# Fitting a nanobody to a Vibrio EAL domain protein

How do you grip a surface that is both oily and charged? This site on an EAL domain-containing protein from Vibrio is largely helical, with leucine, isoleucine and methionine lying among glutamate, lysine and arginine. Covering hydrophobic side chains is generally favorable, but taking water away from nearby charges has a cost.

Target sequence: MKVTYNTVDDPVQELVEIDPDGWAFIKYDGFIFKGVYQPIFDRAGRIVAYEGLARITDMDGAVISPEEYLKPIRQNHKGLMLFFLITGKVHFINFSKFSSGSVSLFVNAPPCVFNTLGNISGAIEQLLIRLKMLGIPRESVVYEIMEDSNSEMSLMAQGIENLKQVNIRVALDDFGSMHCDMTRVKRHQVDIVKIDKTLIQNAEENKAQLLEVIEYCRSKNIKIVAEGIETHEQKAQMMKLGIDFFQGYFMGRPTPAKTIIPK

Starting nanobody: DVQLVESGGGLVQAGGSLRLSCAASGFTFSRYYDYWGRQAPGKGREWVSGISSIGGGMAYASSVKGRFTISRDNAKNTLYLQMNNLKPEDTALYYCARFVFLKGLKDKDYWGQGTQVTVSS

Backbone model:
Amino acid sequence: MKVTYNTVDDPVQELVEIDPDGWAFIKYDGFIFKGVYQPIFDRAGRIVAYEGLARITDMDGAVISPEEYLKPIRQNHKGLMLFFLITGKVHFINFSKFSSGSVSLFVNAPPCVFNTLGNISGAIEQLLIRLKMLGIPRESVVYEIMEDSNSEMSLMAQGIENLKQVNIRVALDDFGSMHCDMTRVKRHQVDIVKIDKTLIQNAEENKAQLLEVIEYCRSKNIKIVAEGIETHEQKAQMMKLGIDFFQGYFMGRPTPAKTIIPK
Amino acid sequence: DVQLVESGGGLVQAGGSLRLSCAASGFTFSRYYDYWGRQAPGKGREWVSGISSIGGGMAYASSVKGRFTISRDNAKNTLYLQMNNLKPEDTALYYCARFVFLKGLKDKDYWGQGTQVTVSS
């Protein structure tokens, strides 16, 4: 059997630079890609995960939001794939340095990534090698599905299944937004559902929808993250409904990796 | 049967050097990834360094980067770890491993038994 892929075929590895404090970043196409990390807490108030978020600046230091960066390339699968590889590489390198145990890392992935992982021979194997090279346990990785269309849902199915077979978890973002409902939750066979802040901010008005997703997830052993928690009262309401995990500015803001492990 | 055998451990003073070897035998896989790990007393396993099967891709834990160098001699089917400027916190049982891919999205690690490295202050 001949090797289809090898570990040196990581297209962004040669772009990695290390800042004076020892943290990874990538310069590409006139932009600088850095990572910030937002804690996710369990019911006992312990940090159980971080979500890796991109911080993008141009060469003059102007901040570009990930949404602004991605908007002109929404239909460019090569560009989306490269963004995923760049930001993922930054996040994995930094996570490998600041993780001290059983804490997980959420990495945002556009739908085309799941199509690749399901349909391109050797793509899962390359992912596993990259994690091994950094000493990252695969069980600590969660891929968070970015916004997808109905036409993309069927293309993702094999990739989500392949990730399941190798014990890498998948999360569905933004439940309760205009782009994510119970149809999407039932279709994607995910391990984690993140509830959008708009449902949480209007919890009493949205109680039926909240109870529906909670009951479904409980019946399927799917974990729930309440995101956008801004007040103690919002956290208390979600605790009463049996929510597993919490994220939001009340709990903790996204911060650079150096603040997780002070220099 | 597949086998990984480490050697080259021992007692060394801080600032000293050691070279670990890992002889691999019985493997028939064409795709694999070799790495070194270590386990200090009372601590969990720590990944140290890894290298691809063709020797081009290398990675290091931040605690050892610049001091340790991984390499492989494919003709001898032997993995090496050159450890320079050793520190007392490098004291551990060092083991090599080979990560292979099997049919049907299955994968497996094979482990050596390890070689002790002790760095005196």

All structures and outcomes here are computed rather than measured, with each effect drawn from comparing predicted interfaces. Each trial modifies the baseline, the best design so far. Substitutions are always in the binder, and numbering runs sequentially along each chain instead of following an antibody scheme.

## 1. A59L/F99E

Problem: The binder's Ala59, in CDR2, rests against target Met133, while Phe99 in CDR3 covers target Leu128, Ile129 and Lys132. Is A59L/F99E deleterious to binding?

Solution: Yes, it is predicted to be deleterious, and the baseline stays. The variant has no reliable pose. A carboxylate probably suits this hydrophobic patch poorly, but the bulkier Leu59 could also be responsible.

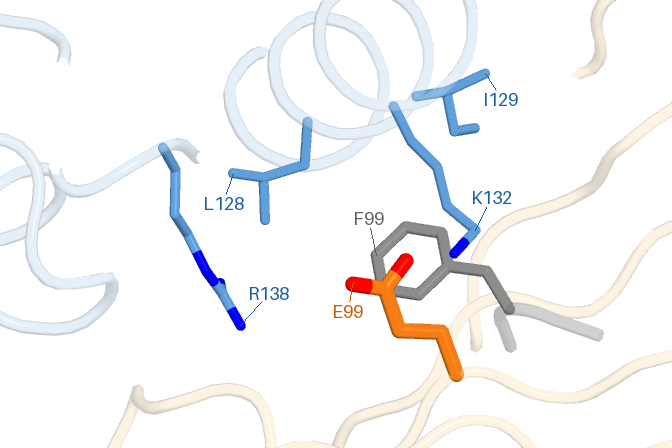
F99E near target Leu128, Ile129, Lys132 and Arg138, with the old side chain gray, the new one orange and target residues blue. Here and below, any dashes link polar atoms that lie close in one sampled model; the discussion ignores those that don't recur across predictions.

## 2. R31Y/A59V

Problem: The binder's Arg31, in CDR1, forms a salt bridge with target Glu125, and Ala59 touches target Met133. What happens to binding in the R31Y/A59V variant?

Solution: Predicted binding goes down, so neither substitution is kept. The pose is uncertain. Tyrosine cannot replace the charge pair, and valine may crowd position 59, but this trial cannot separate the two effects.

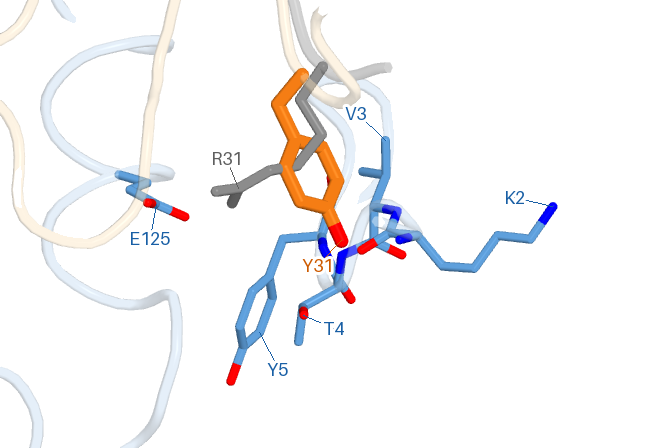
R31Y, overlaid on the baseline pose, with target Lys2, Val3, Thr4, Tyr5 and Glu125.

## 3. Y33K

Problem: Tyr33 in CDR1 lies against target Ile129, Lys132 and Met133, and hydrogen bonds to that lysine's backbone. How does Y33K alter recognition of the target?

Solution: Recognition is predicted to worsen, and Tyr33 stays. No dependable pose emerges. Lysine probably fails to replace the ring's broad packing, and it would bring a positive charge close to target Lys132.

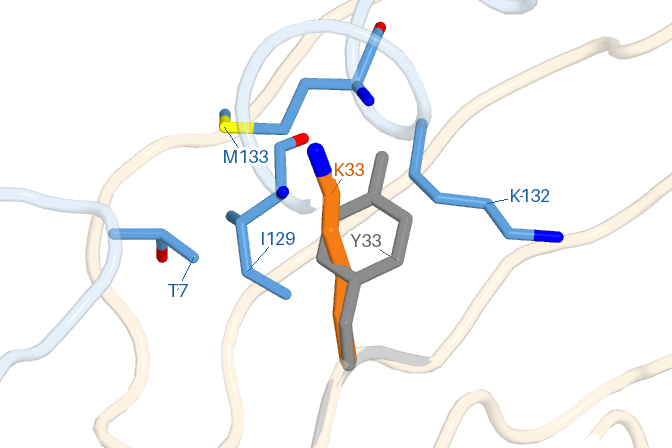
Y33K, overlaid on the baseline pose, with target Thr7, Ile129, Lys132 and Met133.

## 4. S52D

Problem: Ser52 in CDR2 only grazes target Thr7. Is S52D deleterious to binding?

Solution: No, it is predicted to be advantageous, and it joins the baseline. Asp52 brushes target Thr7 and Met133, contacts too faint to explain the gain.

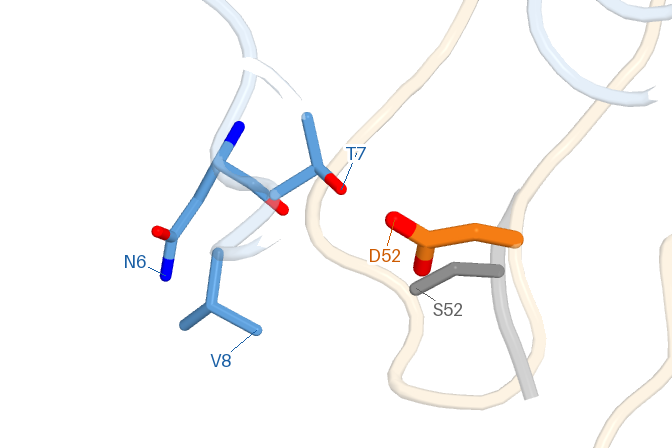
S52D with target Asn6, Thr7 and Val8.

## 5. I51V

Problem: Ile51 in CDR2 makes no consistent contact with the target. What happens to binding in the I51V variant?

Solution: Predicted binding stays about the same, and the baseline keeps Ile51. Valine does not engage the target either, so trimming one carbon here probably matters little to the interface.

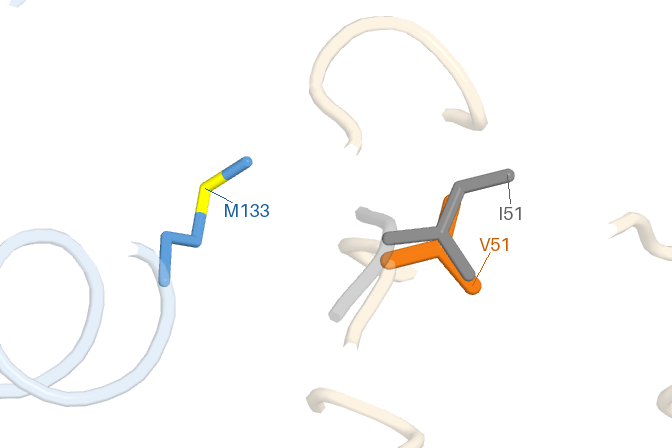
I51V with target Met133.

## 6. G56D

Problem: Gly56, also in CDR2, has no regular partner on the target. How does G56D alter recognition?

Solution: Modelled recognition is essentially unchanged, so Gly56 remains. Aspartate finds no partner either, and its charge may simply stay in water.

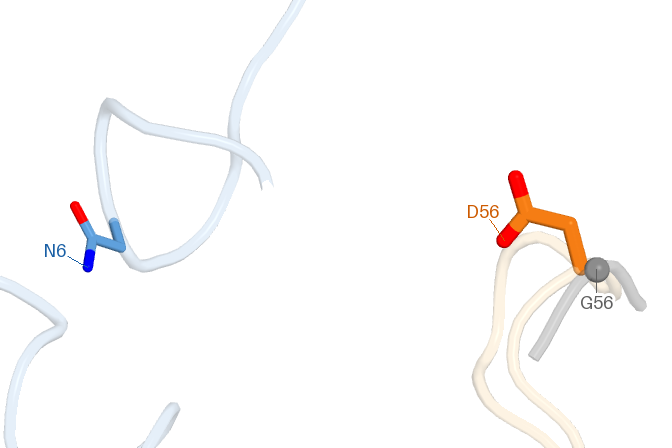
G56D with target Asn6.

## 7. Y32F/M58T

Problem: Tyr32 in CDR1 has no lasting target contact, and Met58 in CDR2 just skims target Met133. Is Y32F/M58T deleterious to binding?

Solution: No, the pair is predicted to help, and both are carried forward. The pose shifts, yet neither Phe32 nor Thr58 consistently touches the target. Direct contacts do not explain the gain, which may come from either substitution influencing how the loops sit.

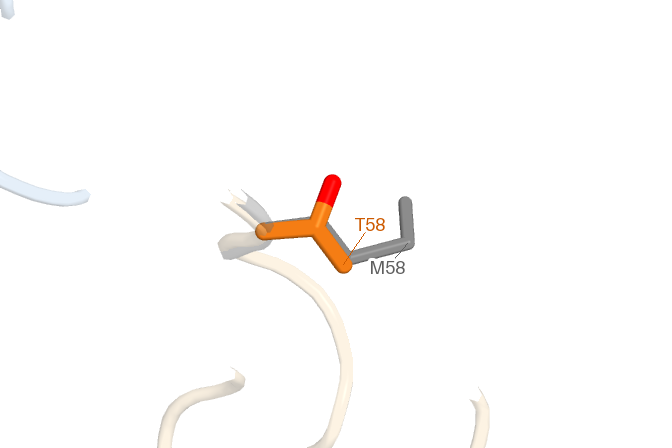
M58T, with the old binder overlaid on the new pose and no target residue close enough to draw.

## 8. D52Y/G55D

Problem: In CDR2, Asp52 now brushes only target Thr7, and Gly55 makes no consistent contact. What happens to binding in the D52Y/G55D variant?

Solution: Predicted binding rises sharply, and this becomes the baseline. Tyr52 hydrogen bonds to target Glu125 and leans on target Ile129, while Asp55 grazes target Thr7. Tyrosine seems well matched to this mixed surface, offering a hydroxyl to the carboxylate and a ring to the hydrocarbon. This trial alone cannot divide the credit, however.

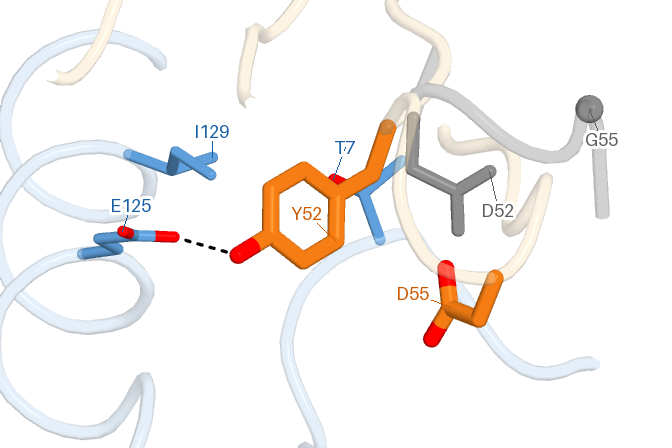
D52Y/G55D with target Thr7, Glu125 and Ile129.

## 9. Y52T

Problem: The binder's Tyr52 spans target Glu125 and Ile129. How does Y52T alter recognition?

Solution: Predicted recognition worsens greatly, so Tyr52 stays. Thr52 has no stable contact, and the binder's Phe101 loses its packing against target Leu128. Threonine has a hydroxyl too, but apparently lacks the reach. Because Asp55 is still present in the binder, this comparison isolates the value of the tyrosine.

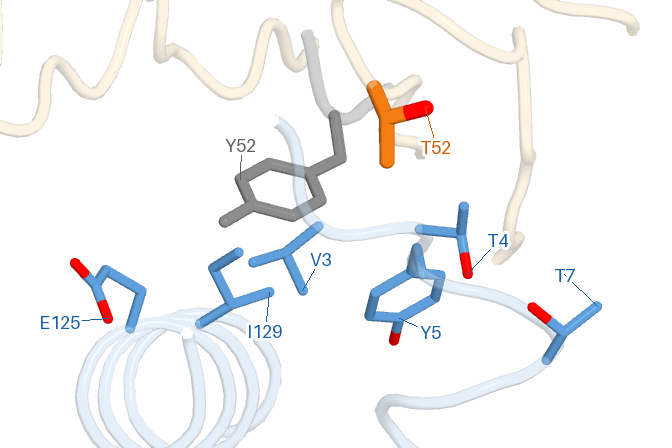
Y52T with target Val3, Thr4, Tyr5, Thr7, Glu125 and Ile129.

## 10. L105E

Problem: Leu105 in CDR3 nestles against target Asn162 and Gln165. Is L105E deleterious to binding?

Solution: Yes, severely so in the prediction, and Leu105 is retained. The variant cannot be placed with confidence. Although leucine's partners are polar, target Ile124 and Val166 lie nearby, so glutamate may have to shed water without gaining a countercharge.

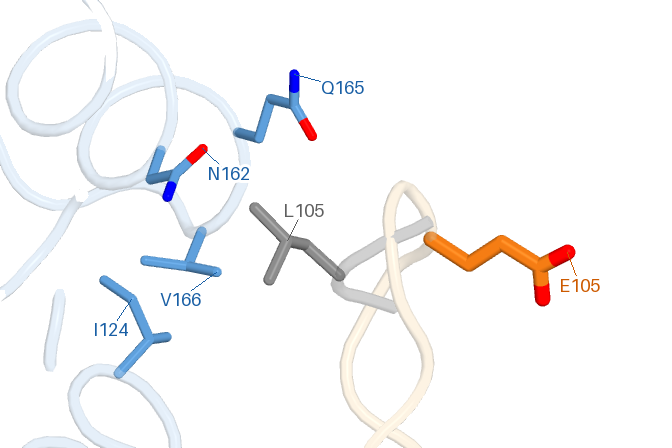
L105E, overlaid on the baseline pose, with target Ile124, Asn162, Gln165 and Val166.

## 11. Y35Q

Problem: Tyr35 in CDR1 presses against target Lys132. What happens to binding in the Y35Q variant?

Solution: Computed binding drops steeply, leaving the baseline as it is. There is no trustworthy pose to inspect. An aromatic ring can cover the hydrocarbon stem of a lysine, which the smaller, more flexible glutamine probably does poorly.

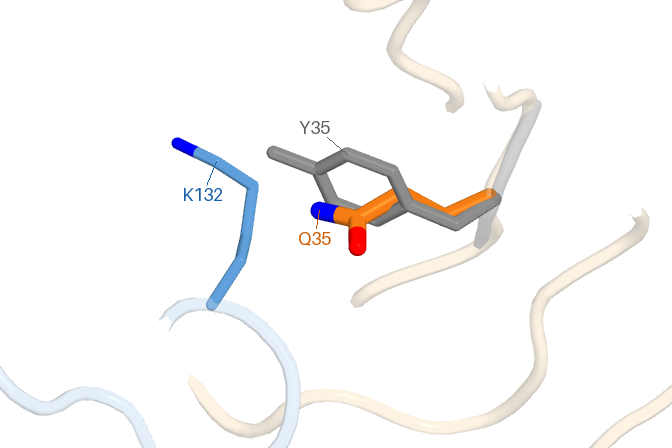
Y35Q, overlaid on the baseline pose, with target Lys132.

## 12. D109W

Problem: Asp109 in CDR3 forms a salt bridge with target Lys132. How does D109W alter recognition?

Solution: Recognition is predicted to be far worse, and Asp109 stays. The pose is again uncertain. Tryptophan removes a negative partner for the lysine and adds considerable bulk, either of which could disrupt the fit.

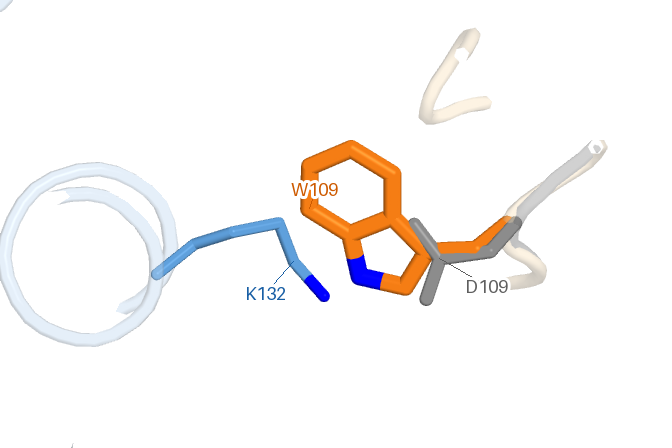
D109W, overlaid on the baseline pose, with target Lys132.

## 13. R31Y

Problem: The binder's Arg31 still pairs with target Glu125. Is R31Y on its own deleterious to binding?

Solution: Yes, the predicted loss is large, and Arg31 is kept. Tyr31 finds no regular partner, and the pose shifts. The binder's Tyr33 gains contact with target Met133, but its Tyr52 loses the hydrogen bond to target Glu125. The salt bridge may therefore also hold the binder in position for that bond.

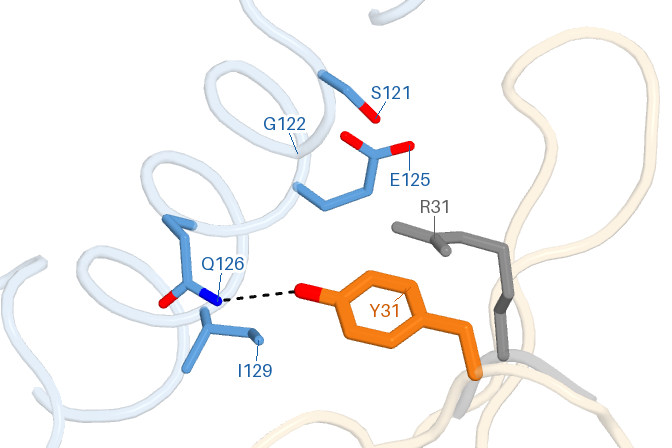
R31Y with target Ser121, Gly122, Glu125, Gln126 and Ile129.

## 14. F99I

Problem: Phe99 in CDR3 now sits against target Leu128 and Lys132. What happens to binding in the F99I variant?

Solution: Predicted binding goes up, and F99I joins the baseline. Ile99 keeps only the lysine contact, but the binder's Tyr33 and Tyr35 now reach target Met133, and its Leu105 reaches target Val166. A smaller side chain that is still hydrophobic may let these residues settle closer.

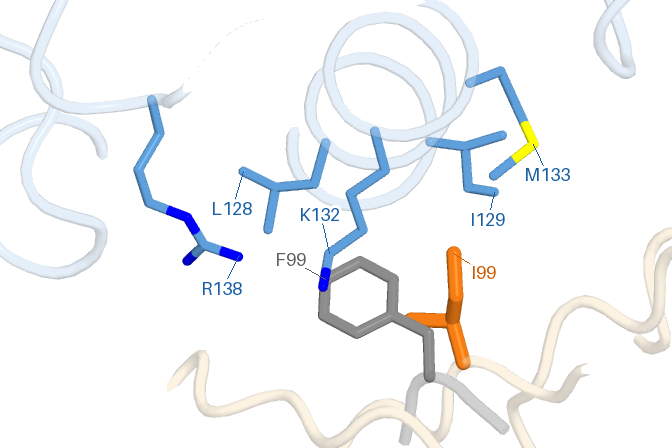
F99I with target Leu128, Ile129, Lys132, Met133 and Arg138.

## What this target wants

The best design overall comes from trial 14 and carries Y32F/S52Y/G55D/M58T/F99I relative to the start. Its interface is confidently modelled, and its predicted binding is far better than the starting nanobody's.

Final nanobody: DVQLVESGGGLVQAGGSLRLSCAASGFTFSRFYDYWGRQAPGKGREWVSGIYSIDGGTAYASSVKGRFTISRDNAKNTLYLQMNNLKPEDTALYYCARIVFLKGLKDKDYWGQGTQVTVSS

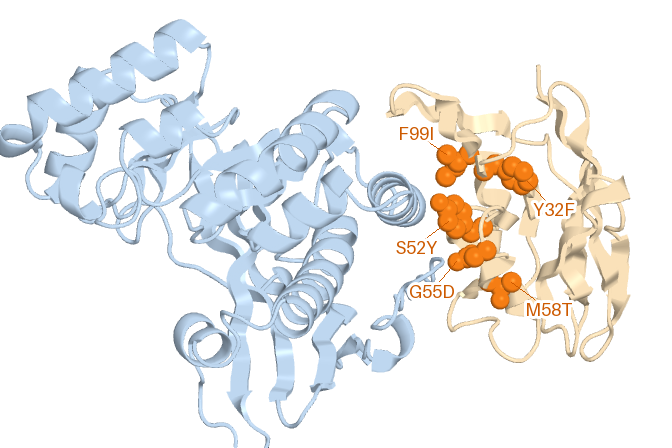
The final complex, with the target pale blue, the binder pale orange and side chains that differ from the start as orange spheres.

The predictions favor hydrophobic packing combined with matched charges. The binder's Tyr33, Tyr35, Trp47, Tyr52 and Phe101 together cover target Ile129 and Met133. In CDR3, isoleucine is preferred to phenylalanine at 99, and leucine to glutamate at 105.

Target Glu125 is best served by a positive arginine at binder position 31 and a long hydrogen bond donor, tyrosine, at 52. Target Lys132 pairs with the binder's acidic Asp107 and Asp109, and Asp107 also engages target Arg138. Framework Lys65 adds a salt bridge to target Glu14. The roles of binder positions 47, 65, 101 and 107 rest on modelled contacts alone, since no trial varies them.

The predictions argue against breaking the salt bridges at binder positions 31 and 109, trading interface tyrosines for nonaromatic polar or charged residues, and placing glutamate at 105 or, less certainly, 99. Larger residues at 59 appear only in unfavorable pairs, so their own effect remains unresolved.